The starting design was an antibody Fv set against the omega subunit of DNA-directed RNA polymerase from Campylobacterales. All the complexes described here were modelled, and every binding outcome is a prediction drawn from them, not a measurement.

Target: MERLEERISRALKQVDNDRYVLAIAVGQRADELSKGAKPLLSQNTQKMKYTDIAIDEIASGLLKINGFTDKK

Starting design: VH: QVQLVQSGAEVKKPGSSVKVSCKASGGTFSKFVFSWVRQAPGQGLEYLGWIKVISDLTKYNEKFKGRVTITADKSTSTAYMELSSLRSEDTAVYYCARGEFLRRYFTYPFEYWGQGTMVTVSS VL: DVVMTQSPLSLPVTLGQPASISCRSSQSLESQVSKGSLYWFQQRPGQSPRRLIYKISELDSGVPDRFSGSGSGTDFTLKISRVEAEDVGVYYCMQDLFGPYTFGQGTKLEIK

Binder residues carry H: or L: for the heavy or light chain, and target residues have no prefix. Numbering is sequential along each chain.

The Fv sat mainly on the target loop from Gly61 to Thr69. CDR-L1, CDR-L3 and CDR-H3 made backbone hydrogen bonds along it, and L:Asp96 formed a salt bridge with Lys64. L:Val33 and L:Phe98 covered nearby hydrophobic residues, while L:Gln32 reached the helix bearing Gln28, Asp31 and Glu32. CDR-H2 met a second patch, with H:Leu57 against Lys13 and Gln14 and H:Lys52 paired with Asp16.

## H:Ile54Tyr

H:Ile54, in CDR-H2, had no stable contact with the target. The H:Ile54Tyr form was predicted to grip about as tightly as the starting design, which remained the parent. Tyrosine found no lasting partner either, suggesting that this position contributed little to the interface.

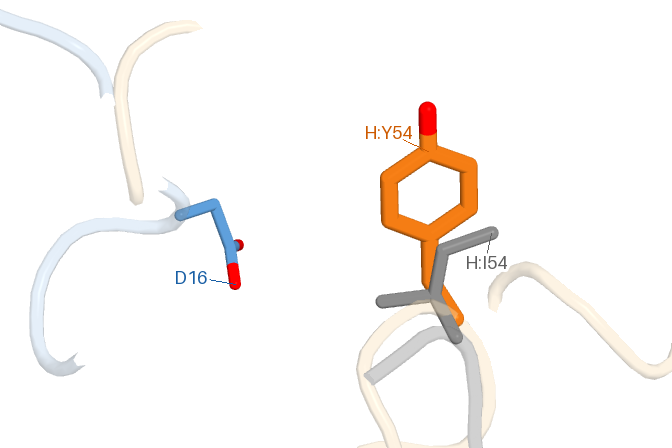
H:Ile54Tyr is shown with Asp16, the old side chain in gray, the new one in orange and the target residue in blue. Here and below, any dashes link polar atoms that lie close in one sampled model; the text follows the consensus of the predictions, so the two can differ.

## L:Asp96Tyr

This mutation put an aromatic ring in place of the CDR-L3 aspartate that lay against Lys64 and paired with its charge. The variant was dropped, with worse predicted binding. It could not be placed reliably on the target, so its contacts are unknown, but losing a short acidic partner for the lysine was a plausible cause.

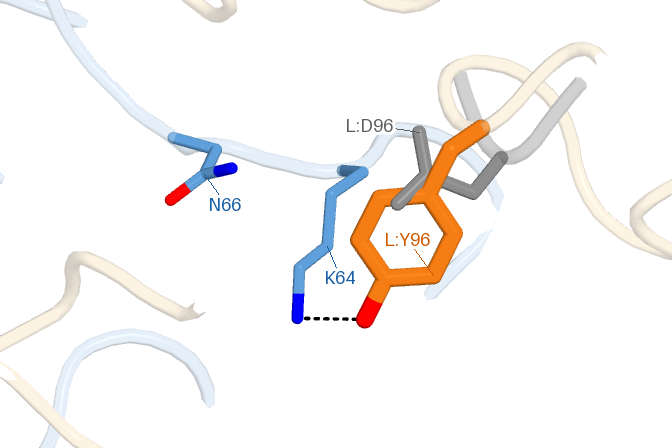
L:Asp96Tyr is shown with target residues Lys64 and Asn66.

## H:Arg104Val

H:Arg104, in CDR-H3, rested against Asp16 without forming a salt bridge. With valine swapped in, the binder was expected to bind much like the parent, which was retained. Valine also lay against Asp16, so that contact apparently needed neither arginine's length nor its charge.

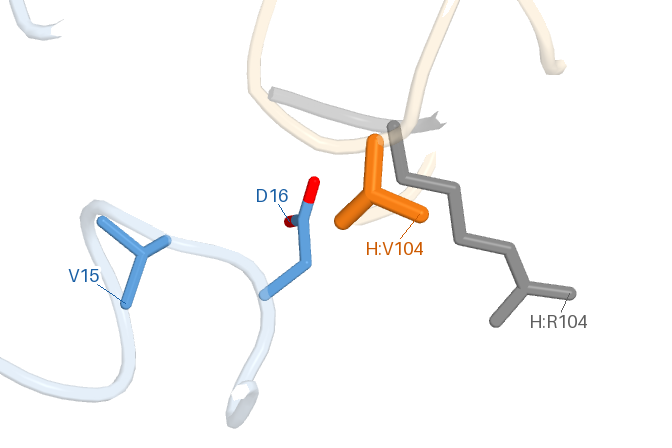
H:Arg104Val is shown with target residues Val15 and Asp16.

## H:Phe106Ser

The ring of H:Phe106, in CDR-H3, lay over Asn66 and Gly67. Introduced into the parent, H:Phe106Ser left predicted binding essentially unaltered and was not kept. Serine only grazed those residues, while neighbouring H:Tyr105 gained contacts with Val15 and Asp16, and H:Arg104 lost its own with Asp16. Either the ring contributed little or the rearrangement made up for it.

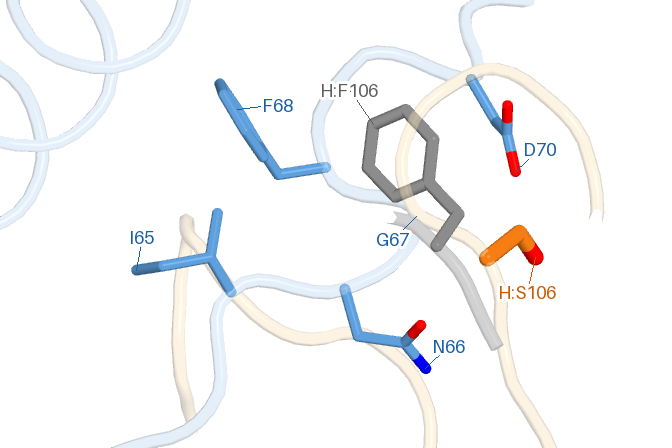
H:Phe106Ser is shown with the target loop around Asn66 and Gly67.

## L:Ser31Tyr

L:Ser31, in CDR-L1, just brushed Glu32 and Thr69. The tyrosine form was computed to hold the target about as tightly, and the parent stood. The ring settled against Glu32 and Leu63, with contacts both gained and lost elsewhere. There seemed to be room for a large side chain here, but no net reward for this one.

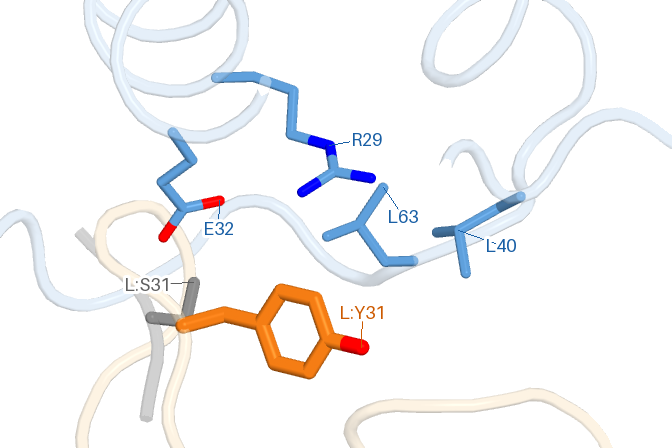
L:Ser31Tyr is shown with target residues Arg29, Glu32, Leu40 and Leu63.

## H:Thr107Tyr

H:Thr107, in CDR-H3, used its backbone to hydrogen-bond with Lys64 and Asn66. The tyrosine variant was a keeper, predicted to bind better, and became the parent. Both backbone bonds survived, and the new residue also leaned against Lys64. An aromatic ring suits the long aliphatic stem of a lysine, which probably explained the gain, although a new hydrogen bond from L:Ser31 to Glu32 may have helped.

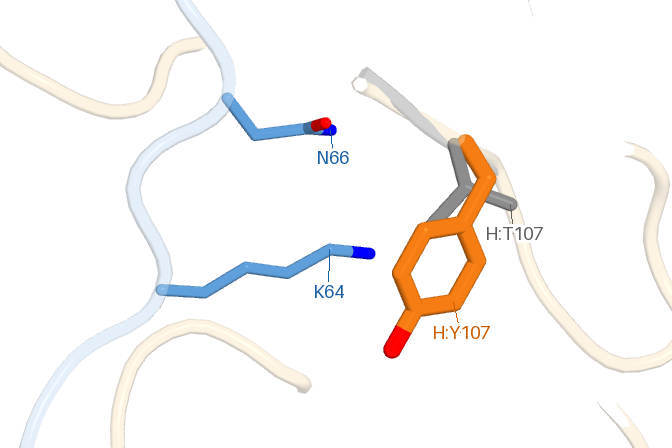
H:Thr107Tyr is shown with target residues Lys64 and Asn66.

## L:Asp96Gly

Here the side chain that formed the salt bridge with Lys64 was removed altogether. With glycine swapped in, the Fv ended up a far weaker binder in the prediction, and aspartate stayed. No trustworthy arrangement of the complex emerged. Loss of the charge pair, perhaps with added flexibility in CDR-L3, was the likely cost.

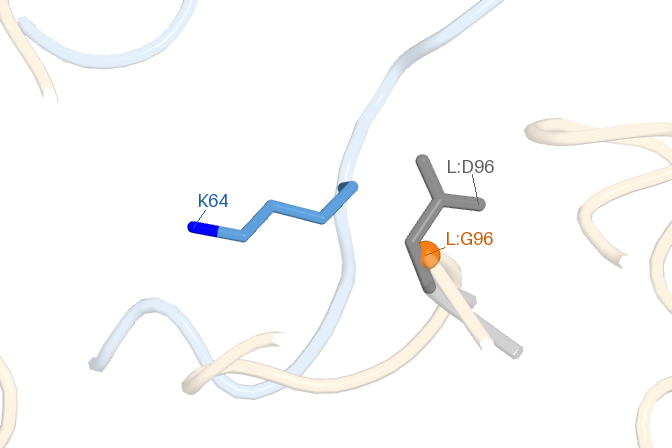
L:Asp96Gly is shown with the target's Lys64.

## H:Leu57Ile

H:Leu57, in CDR-H2, lay against the helical residues Lys13 and Gln14. Placed in the parent, H:Leu57Ile impaired predicted binding and was set aside. Isoleucine kept the contact with Lys13 but lost Gln14. The two side chains are similarly hydrophobic, so shape probably mattered: isoleucine branches closer to the backbone and may not span both residues.

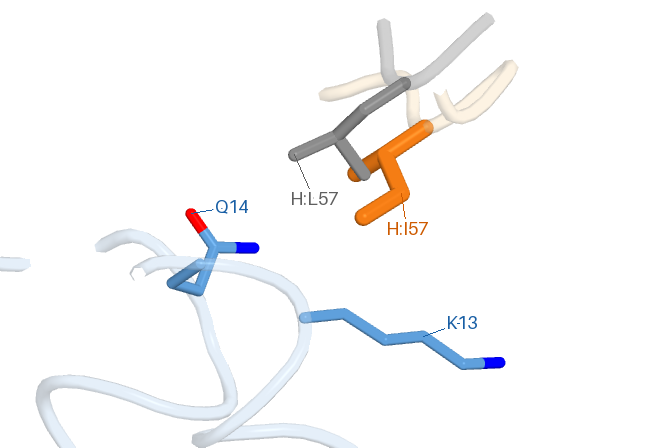
H:Leu57Ile is shown with target residues Lys13 and Gln14.

## H:Lys52Gln

H:Lys52 had paired with Asp16 in the starting design, though in the current parent this CDR-H2 residue only skimmed Gln14. The glutamine form was predicted to grip far less tightly and was discarded. Its position on the target was uncertain, and the parent's faint contact did not explain so large a loss. Removing a positive charge near Asp16 was one possible reason.

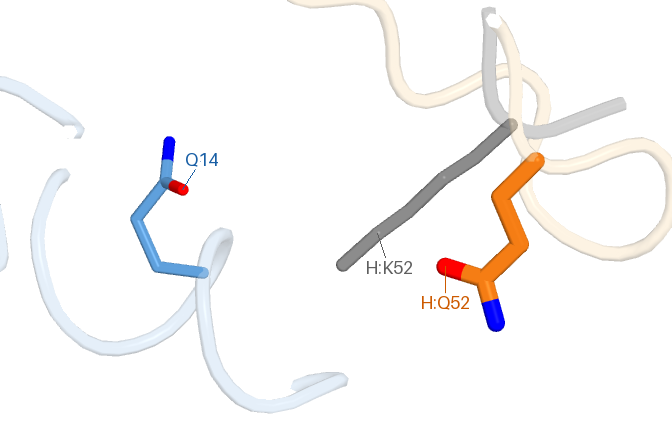
H:Lys52Gln is shown with the target's Gln14.

## H:Phe101Arg

H:Phe101, in CDR-H3, made only glancing contact with Asp16. The arginine variant was one to keep, with better computed binding, and the mutation joined H:Thr107Tyr in the parent. Arginine formed a salt bridge with Asp16. The gain most likely came from offering the carboxylate a complementary charge where there had been a nonpolar ring.

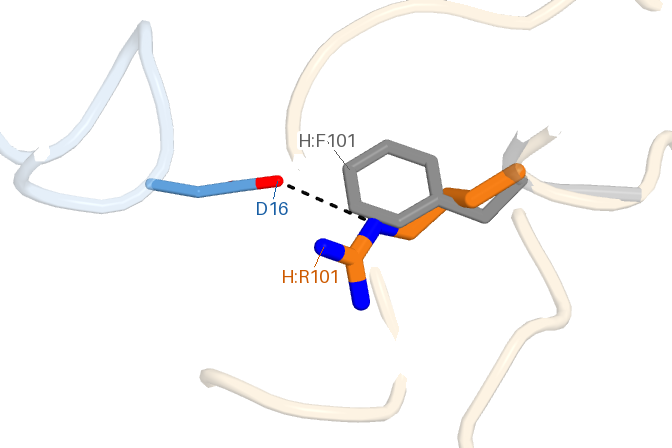
H:Phe101Arg is shown with the target's Asp16.

## L:Gly99Asn

L:Gly99, in CDR-L3, shared a main-chain hydrogen bond with Leu62. Swapping in asparagine gave a weaker predicted binder, so glycine was retained. The hydrogen bond persisted and asparagine rested on Leu62, but L:Val33, L:Leu97 and L:Phe98 all lost contact with Leu63. This particular side chain seemed to unsettle the hydrophobic packing next door.

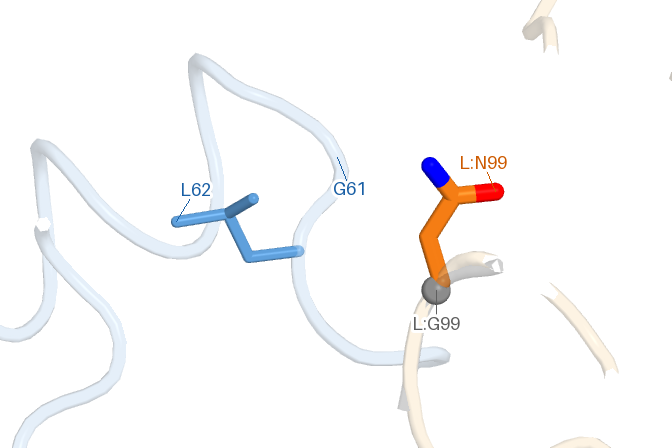
L:Gly99Asn is shown with target residues Gly61 and Leu62.

## L:Tyr101His

L:Tyr101, also in CDR-L3, lightly touched Lys64. Brought into the parent, L:Tyr101His reduced modelled binding and was not carried forward. Histidine made no consistent target contact, although L:Tyr39 gained a hydrogen bond to Lys64 and L:Val33 reached Gln28. The larger ring may have helped enclose the lysine, but the contacts gave no clear explanation.

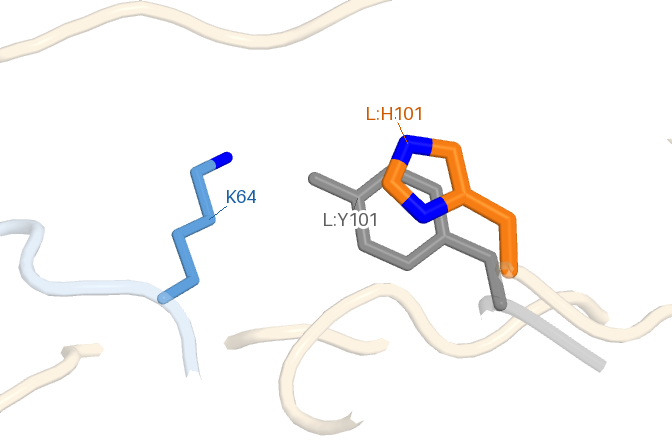
L:Tyr101His is shown with the target's Lys64.

## L:Asp96Glu

This mutation lengthened the acidic partner of Lys64 by one methylene. The glutamate form was predicted to hold the target far less tightly and was rejected. Glutamate still lay against Lys64 and formed the salt bridge, while L:Leu97 lost contact with Leu63, a small change for so large an effect. Taken with the tyrosine and glycine mutants, this suggested that the site needed aspartate's short reach as well as its charge.

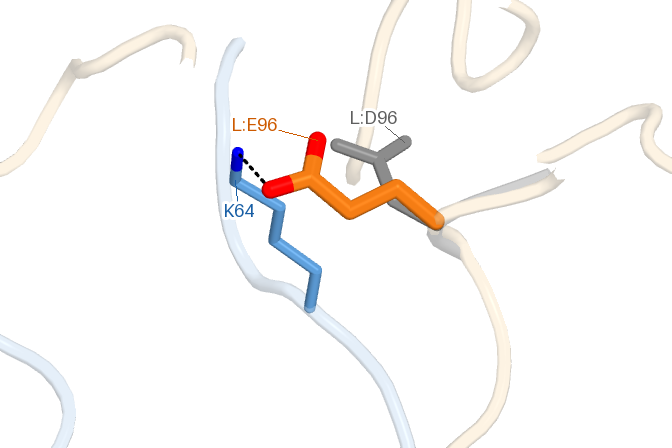
L:Asp96Glu is shown with the target's Lys64.

## H:Phe106Ile

In the current parent, H:Phe106 rested on Asn66. The isoleucine variant was kept as the new parent, since it was expected to bind better. Isoleucine touched the same residue, so the contacts alone did not account for the gain. Serine had been neutral here, which suggested that the ring was dispensable and that a compact hydrophobic side chain fitted somewhat differently, to its advantage.

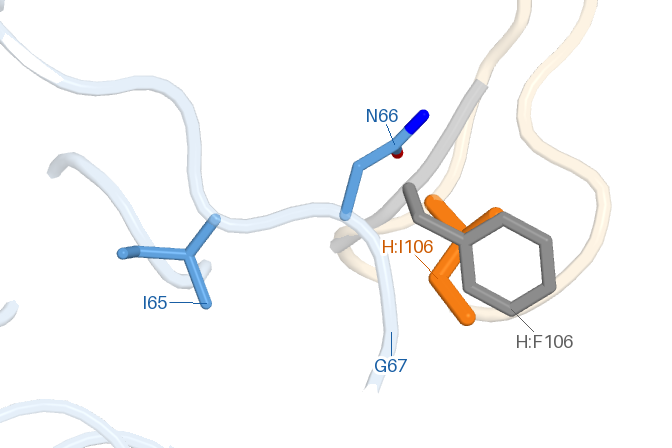
H:Phe106Ile is shown with target residues Ile65, Asn66 and Gly67.

## L:Gly99Tyr

L:Gly99, still bonded to the backbone of Leu62, was next given an aromatic side chain. With tyrosine swapped in, predicted binding ended up about level with the parent, and glycine stayed. Tyrosine preserved the bond and lay on Leu62, and L:Gln32 gained a hydrogen bond to the Gln28 backbone. Unlike asparagine, it cost no contacts with Leu63, so preserving that packing probably mattered more than side-chain size.

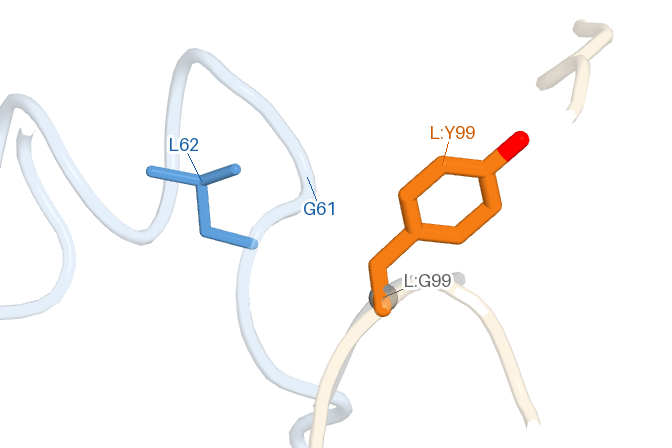
L:Gly99Tyr is shown with target residues Gly61 and Leu62.

## H:Lys59Asn

H:Lys59, in CDR-H2, hydrogen-bonded to the backbone of Ser60 and lay against Gly61. Swapped into the parent, H:Lys59Asn boosted predicted binding and was adopted. Asparagine scarcely reached either residue, so added contact was not the explanation. The long, charged lysine may have cost more to immobilize and desolvate than its hydrogen bond repaid.

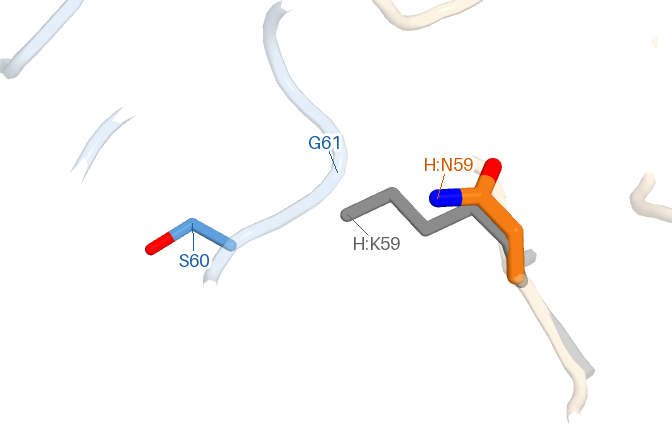
H:Lys59Asn is shown with target residues Ser60 and Gly61.

## The best design and what the target favored

The best design carried H:Lys59Asn + H:Phe101Arg + H:Phe106Ile + H:Thr107Tyr. It was predicted to bind far better than the start, and its interface was modelled with confidence.

Final design: VH: QVQLVQSGAEVKKPGSSVKVSCKASGGTFSKFVFSWVRQAPGQGLEYLGWIKVISDLTNYNEKFKGRVTITADKSTSTAYMELSSLRSEDTAVYYCARGERLRRYIYYPFEYWGQGTMVTVSS VL: DVVMTQSPLSLPVTLGQPASISCRSSQSLESQVSKGSLYWFQQRPGQSPRRLIYKISELDSGVPDRFSGSGSGTDFTLKISRVEAEDVGVYYCMQDLFGPYTFGQGTKLEIK

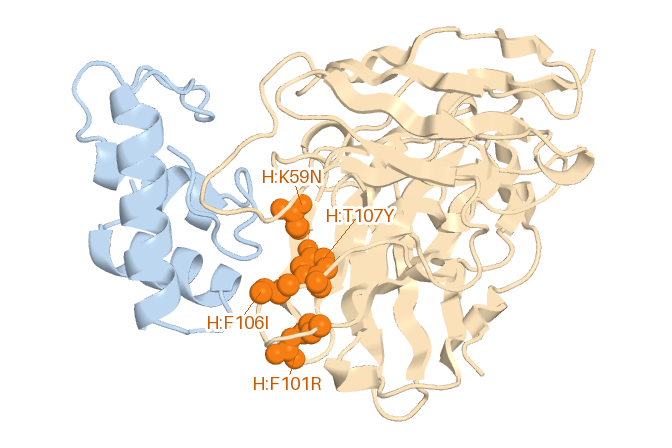
The whole final complex is shown with the target in pale blue, the binder in pale orange and the side chains that differ from the start as orange spheres.

The predictions favored a binder that followed the target loop from Leu62 to Thr69 with backbone hydrogen bonds and covered Leu63 with the hydrophobic side chains of L:Val33, L:Leu97 and L:Phe98. Lys64 was best served by aspartate at L:96 for its charge and tyrosine at H:107 for packing. At the second patch, they favored positive residues facing Asp16, namely H:Lys52 and H:Arg101, and leucine at H:57 across Lys13 and Gln14. Compact, hydrophobic isoleucine was preferred at H:106, and short, neutral asparagine at H:59.

The changes to avoid, on these predictions, were replacing L:Asp96 even with glutamate, neutralizing H:Lys52, moving the branch of H:Leu57, trading L:Tyr101 for histidine, and disturbing the packing on Leu63, as asparagine did at L:99. Extra aromatic bulk at H:54, L:31 or L:99 was tolerated but brought no predicted gain.